The target is a nuclear transport factor 2 family protein from Pseudomonadota, possibly a single domain of it: MPQLSAEQLVQGQLDAYNAHDLEGFLTFFSDDVRLYRPPATTPVLSGKAEFGHFYASERFNVPTLRAEVVKRMVAGNKVIDQELIFGLGEEPRQVMVVFEIKAGLIHGMWSFAADQEQG

The starting binder is a nanobody, numbered sequentially along its chain: QVQLQESGGGLVQAGGSLRLSCAKSGRTDGVLQMGWFRQAPGKEREFVAAIIWASGSTNYADSVKGRFTILRDKGMNTAYLQMNSLEPEDTAVYYCAARTFAPGSNSVEDFWGQGTQVTVSS

Co-folded model of the target and the binder:
Amino acid sequence: MPQLSAEQLVQGQLDAYNAHDLEGFLTFFSDDVRLYRPPATTPVLSGKAEFGHFYASERFNVPTLRAEVVKRMVAGNKVIDQELIFGLGEEPRQVMVVFEIKAGLIHGMWSFAADQEQG
Amino acid sequence: QVQLQESGGGLVQAGGSLRLSCAKSGRTDGVLQMGWFRQAPGKEREFVAAIIWASGSTNYADSVKGRFTILRDKGMNTAYLQMNSLEPEDTAVYYCAARTFAPGSNSVEDFWGQGTQVTVSS
């Protein structure tokens, strides 16, 4: 079976996310996947079980949930997406997400909110 | 473990069509991709087509583009290979494959069916 590229893996999880397909979404991640929200240095989600719980209860339960990629950068085993997330409030939520691929799966995610400098 | 059972092979005239099926059973919830490979006598096994299970996104070998279509039915846990405009050079044993995530592992593993013979006569 041909190896999926880093971009194919990231696009695959986005497509599953937009279909609200939890089982399909989770197939793109390793068991030890971690989500970070810098500047915090400890993961906010650790492992596929926590990912499953979070997305089931905080994302895929929202019928209008949808994410759009505004820009994408690909470098080796890294993909960076600038996203707009709809359905989590009156206005789209903007984030930048860095994905890291290892052993044919998404191993890490770093999510940055579009904060104003004044904090 | 995921288990795979191919069906639909047989003898067909050049220019004809066949549809192969591959049902997955056992542990089916961790399948990332399904695909088809083929092996003609005296040749190495070669890639034919693959589908990302969740999204339905497809990929094809150049030799079959425009003639073969990979499909899946998630409810039936089944992938299909629709083969049109068959040529004698398509004669091979066709193998179904599933790329799956093993529990407790941080990597993927490929599982294979037993194969089904396709023979295209001139």

The site includes the target's N-terminal loop (Met1 to Leu4), a helical patch around Thr27 and Phe28, an acidic loop from Ser30 to Asp32, and a strand bearing Leu105. All structures and binding effects here come from computer models, with nothing measured experimentally.

## Design 1

Problem: Do L32V in CDR1 and D110E in CDR3 compromise predicted recognition of the target?

Solution: Yes, severely. The binder's Leu32 rests against target Leu4, Thr27 and Phe28, while its Asp110 only grazes target Met1. The variant cannot be placed reliably. Valine may be too short for that hydrophobic patch, though either change could be responsible.

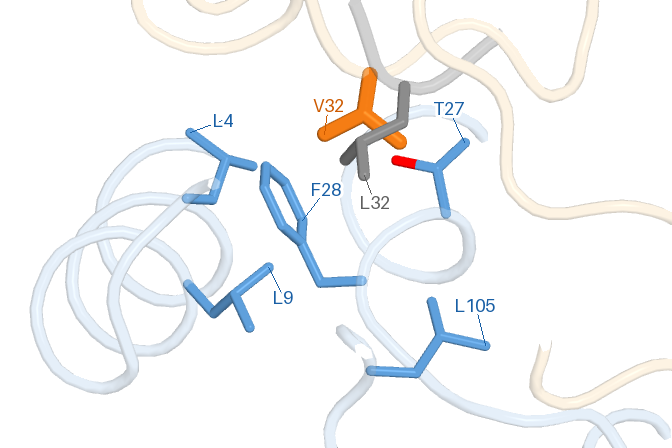
L32V beside target Leu4, Thr27 and Phe28, with the old side chain gray, the new one orange and target residues blue. In every panel, a dashed line is a polar contact in that particular model; a bond that most other predictions lack is treated as absent in the text.

## Design 2

Problem: Sort I52F in CDR2 into one of three predicted bins: stronger binder, weaker binder, or no change.

Solution: Much weaker binder. The binder's Ile52 fits against target Leu4 and Phe28, and phenylalanine leaves no convincing binding arrangement. Both side chains are hydrophobic, so the ring's size or shape is the likely obstacle.

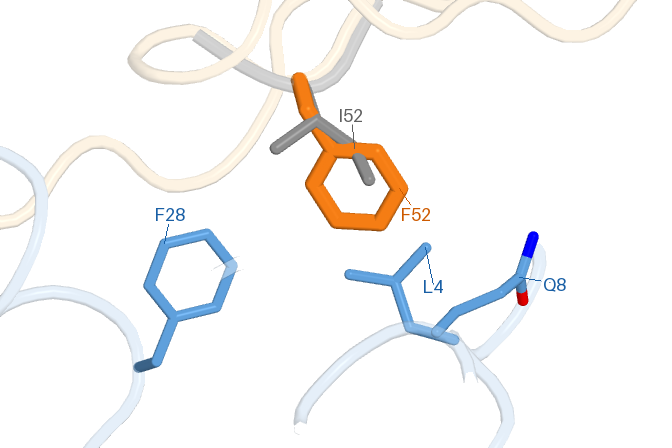
I52F laid onto the earlier design's pose, near target Leu4, Gln8 and Phe28.

## Design 3

Problem: What happens to modelled binding if we go with Q33I in CDR1 and S55D in CDR2?

Solution: It gets far weaker. The binder's Gln33 lies against target Met1 and Leu4, and its Ser55 brushes target Asp15. The variant's placement is uncertain. Isoleucine removes a polar amide and aspartate could repel Asp15, but these effects cannot be separated.

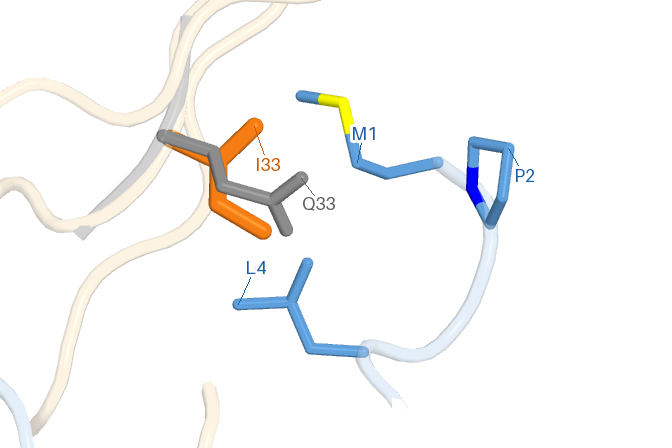
Q33I overlaid on the earlier design's pose, with target Met1, Pro2 and Leu4.

## Design 4

Problem: Evaluate S55H in CDR2 with G104N in CDR3: is the predicted binder better, worse, or equivalent?

Solution: Far worse. The binder's Ser55 sits by target Asp15, and the backbone of its Gly104 hydrogen-bonds to target Asp31. No dependable pose emerges for the variant. Histidine might crowd the target helix, or the loop might need glycine's flexibility.

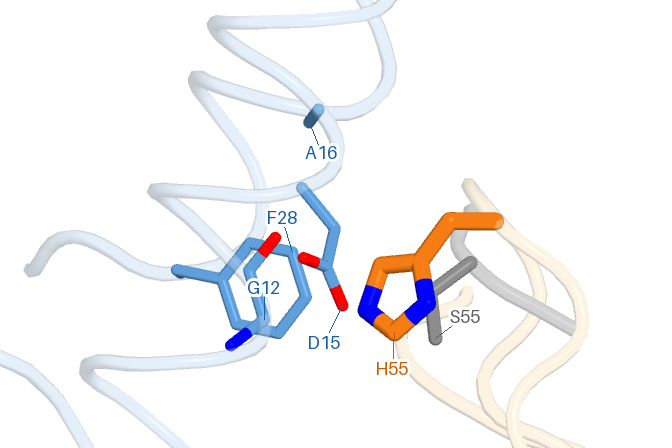
S55H near target Gly12, Asp15, Ala16 and Phe28.

## Design 5

Problem: I'm curious whether S105T and S107T, both in CDR3, leave the target bound more firmly in the model than the current lead does.

Solution: Yes, more firmly, and this becomes the current lead. Binder position 105 gives up a faint touch on target Asp31, while 107 still skims target Ala103 and Leu105. These contacts hardly explain the gain. The binder's Asp29 also moves away from target Glu23, perhaps easing repulsion.

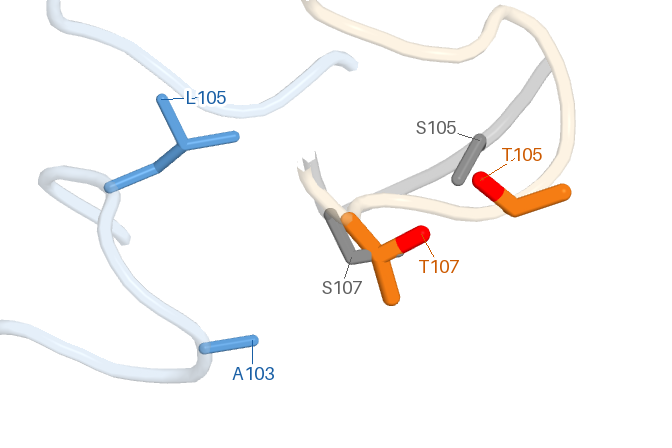
S107T and S105T, shown with target Ala103 and Leu105.

## Design 6

Problem: Does R99Q in CDR3 compromise predicted recognition?

Solution: No, recognition improves, and the change is carried forward. The binder's Arg99 hydrogen-bonds to the backbone of target Met1 and Pro2, whereas glutamine keeps only the packing against Met1. However, the binder's Gln33 now bonds to the Pro2 backbone, and its Asp110 settles against Met1. The smaller, neutral residue may let its neighbors engage the target's N-terminus better.

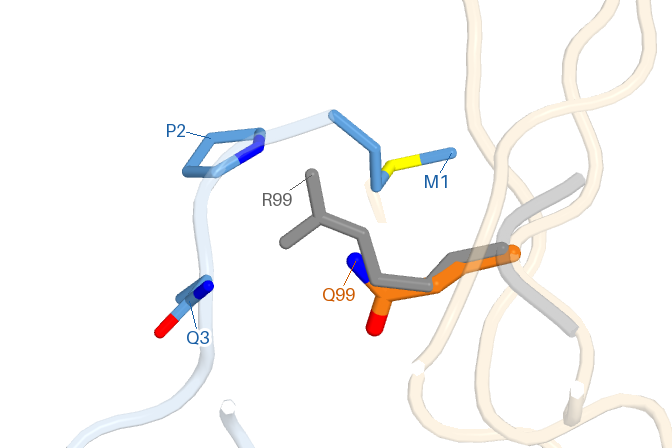
R99Q beside target Met1, Pro2 and Gln3.

## Design 7

Problem: Where do I52M in CDR2 and N106Y in CDR3 together belong: predicted stronger binder, weaker binder, or no change?

Solution: Weaker binder, by a wide margin. Methionine keeps isoleucine's contacts with target Leu4 and Phe28. Tyrosine lies against target Asp31 and Asp32 but loses asparagine's hydrogen bonds to their backbones and to the Asp32 side chain. That loss is a plausible cause, although methionine may contribute.

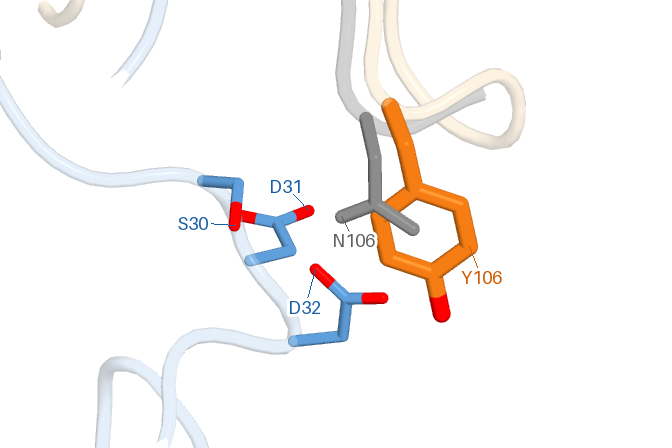
N106Y next to target Ser30, Asp31 and Asp32.

## Design 8

Problem: What happens to predicted binding with D29F in CDR1 and F101L in CDR3?

Solution: Nothing really; it is roughly unchanged, and the current lead stays. The binder's Asp29, again near the like-charged target Glu23, becomes a phenylalanine that scarcely reaches it. Leucine at 101 keeps target Asp31 and Leu105 but loses Ser30, while the binder's Leu32 picks up target Leu9. Small gains and losses may cancel.

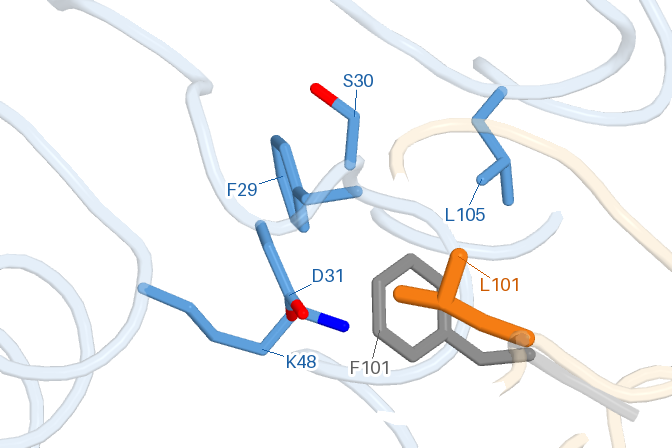
F101L with target Ser30, Asp31 and Leu105.

## Design 9

Problem: Evaluate I52F in CDR2 with D110M in CDR3: better, worse, or equivalent in the model?

Solution: A much worse binder, with no trustworthy placement. The pair replaces the isoleucine resting on target Leu4 and Phe28 and the aspartate now hydrogen-bonded to the backbone of target Met1. I52F was very costly alone, so this says little about D110M.

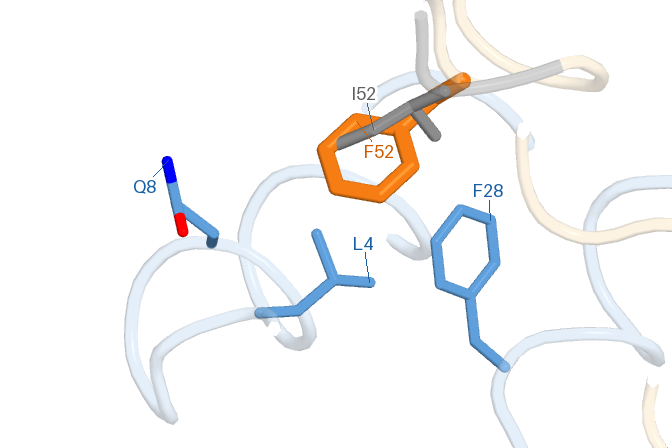
I52F near target Leu4, Gln8 and Phe28.

## Design 10

Problem: Is G35F in CDR1 expected to hold the target more firmly than the current lead does?

Solution: No, less firmly. Glycine hardly meets target Met1, while phenylalanine presses against Met1 and Pro2. The binder's Ala97 and Trp112 also reach Met1, and its Gln99 bonds to the Pro2 backbone. Yet binder Gln33 and Gln99 lose their packing on Met1, and framework Phe47 loses Pro2. The ring seems to displace an existing fit.

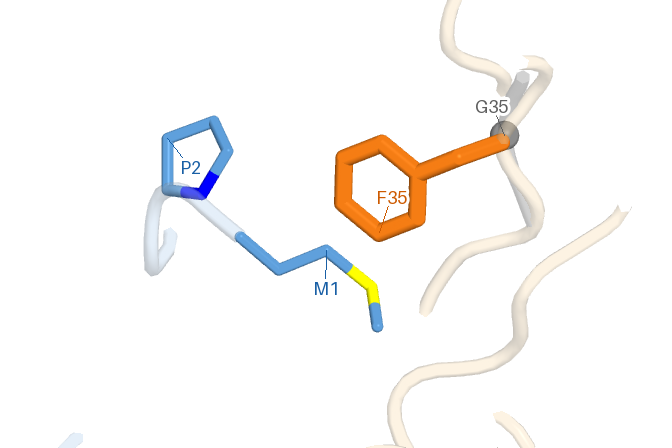
G35F beside target Met1 and Pro2.

## Design 11

Problem: Do Q33W in CDR1 and A54W in CDR2 compromise modelled recognition?

Solution: Yes, greatly. The binder's Trp33 covers target Met1, Pro2 and Leu4 but lacks glutamine's hydrogen bond to Pro2. Its Trp54 adds target Asp21 to alanine's partners, Gly24 and Phe28. Despite new contacts elsewhere, binder Leu32 leaves target Leu4, and framework Lys74 loses its salt bridge to Asp21. The added bulk probably shifts the interface.

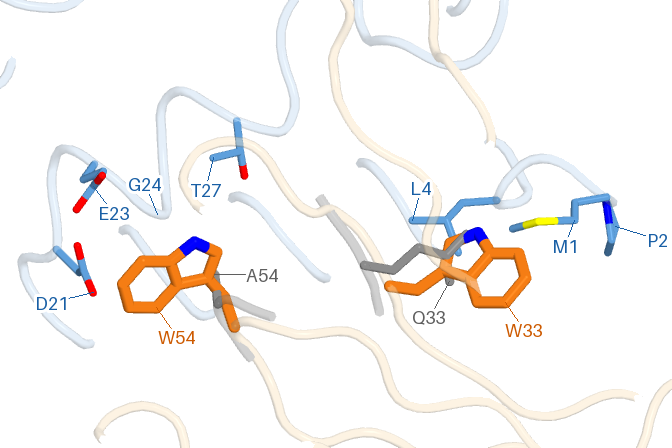
A54W and Q33W with target Met1, Pro2, Leu4, Asp21 and Gly24.

## Design 12

Problem: Sort S57L in CDR2 by its prediction: stronger binder, weaker binder, or no change.

Solution: Weaker binder. Serine has no consistent target partner, and leucine only brushes target Gln11 and Asp15, polar neighbors that offer it little. Across the interface, the binder's Asn106 loses its packing against target Asp32 and its bond to that residue's backbone, which may contribute.

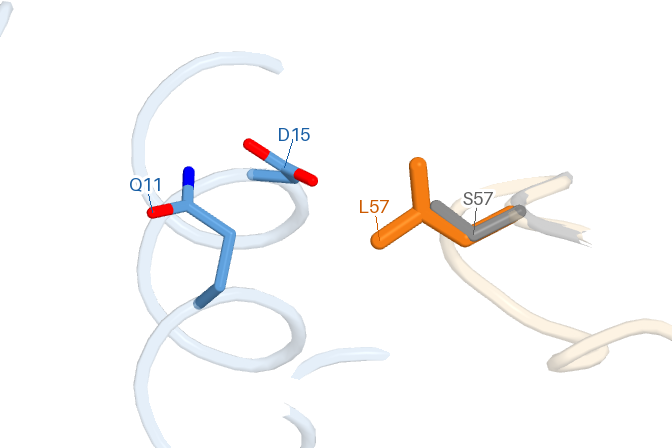
S57L near target Gln11 and Asp15.

## Design 13

Problem: What happens to computed binding if we go with A97P and T107G, both in CDR3?

Solution: It improves, giving a new current lead. Proline nestles against target Met1, which alanine only grazes, while glycine, like threonine, skims target Ala103 and Leu105. Binder Leu32 gains target Leu9, binder Val108 gains target Gln3, and the backbone of binder Asn106 bonds to target His107. Some packing on target Met1, Pro2 and Ser30 is lost elsewhere. CDR3 may seat better, though neither change can be credited alone.

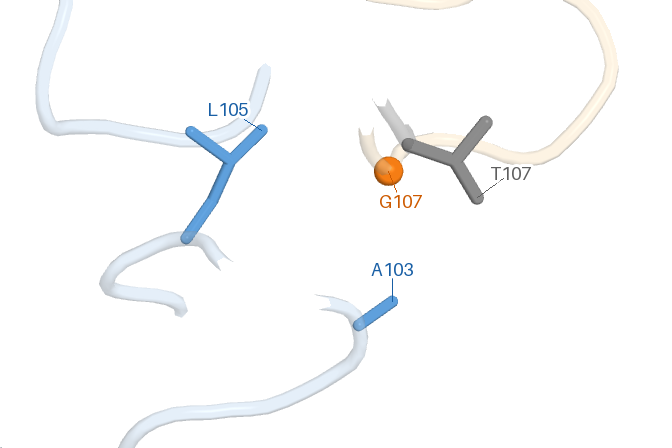
T107G beside target Ala103 and Leu105.

## Design 14

Problem: Evaluate D110S in CDR3: a better, worse, or equivalent predicted binder?

Solution: Equivalent, so the current lead keeps Asp110. Serine preserves the hydrogen bond to the backbone of target Met1 but gives up packing there. The binder's Gln99 gains bonds to the backbone of Met1 and Pro2, while its Phe101 loses target Ser30. A negative charge at 110 appears dispensable.

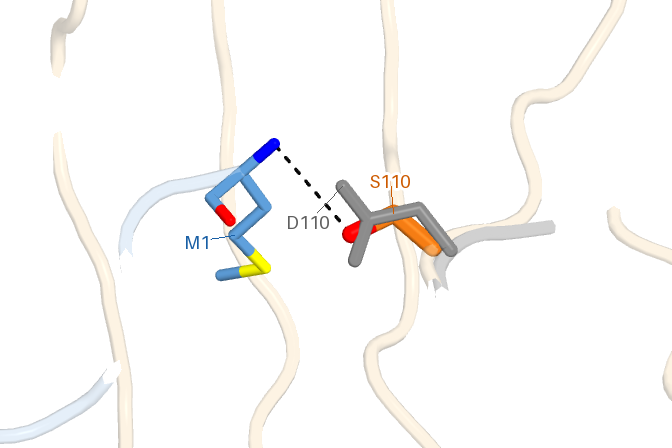
D110S next to target Met1.

## Design 15

Problem: I'd appreciate your insight: do A54G in CDR2 and V108T in CDR3 give a firmer modelled grip than the current lead has?

Solution: No, a far looser one. Glycine loses alanine's packing against target Gly24 and Phe28, merely brushing Ala16 and Asp21. Threonine keeps target Leu105 but loses valine's contact with Gln3 and its backbone bond to Ala103. The binder's Asn106 also loses its bond to target His107. Both changes reduce nonpolar surface, and either could account for the drop.

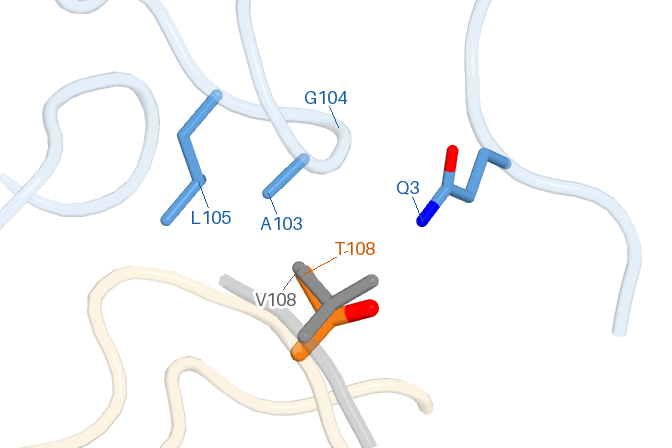
V108T with target Gln3, Ala103, Gly104 and Leu105.

## Design 16

Problem: Do A50K and S55R, both in CDR2, compromise predicted recognition?

Solution: Yes, badly. The binder's Ala50 grazes target Met1, whereas lysine makes glancing contact with target Leu4 and Gln8. Arginine lies against target Asp15, as serine does, without forming a salt bridge. Long charged side chains may be costly here without a partner, though the contacts do not settle the cause.

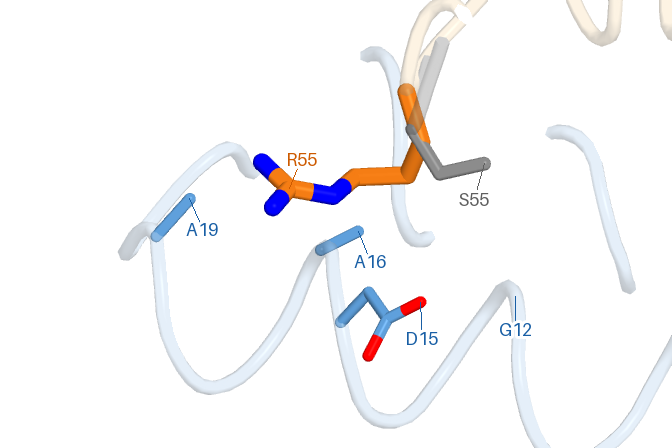
S55R near target Gly12, Asp15, Ala16 and Ala19.

## What the predictions favor

The best overall is design 13, which carries A97P, R99Q, S105T and S107G and is predicted, with a confidently modelled interface, to bind far better than the start: QVQLQESGGGLVQAGGSLRLSCAKSGRTDGVLQMGWFRQAPGKEREFVAAIIWASGSTNYADSVKGRFTILRDKGMNTAYLQMNSLEPEDTAVYYCPAQTFAPGTNGVEDFWGQGTQVTVSS

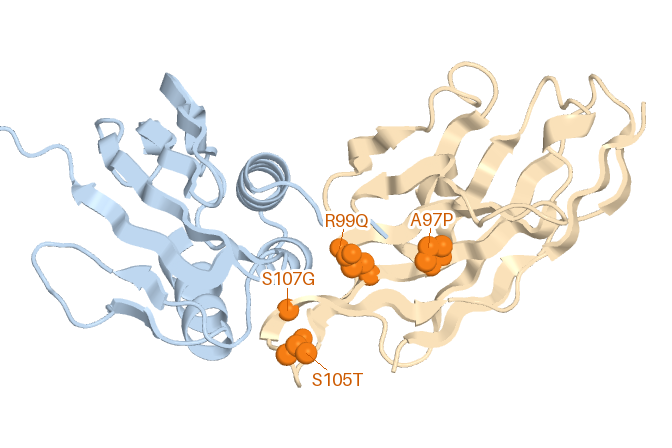
The final complex, with the target pale blue, the binder pale orange and side chains that differ from the start as orange spheres.

The predictions favor closely fitted aliphatic side chains on the target's Leu4 and Phe28 patch, supplied by binder Leu32, Ile52 and Ala54. Around target Met1 and Pro2, they favor binder Gln33, Pro97, neutral Gln99 and a small hydrogen-bonding residue at 110. Binder Phe101 and Val108 give target Leu105 hydrophobic cover, binder Asn106 offers hydrogen bonds to target Asp32 and His107, and binder Lys74 pairs with target Asp21.

In the binder, avoid phenylalanine at 35 or 52 and leucine at 57, each unfavorable alone in the models. Be wary of tryptophans at 33 and 54, tyrosine at 106, lysine at 50 and larger or charged replacements for Ser55, though these appear only in paired changes. Overall, the predictions favor preserving the hydrophobic fit while making modest adjustments to CDR3.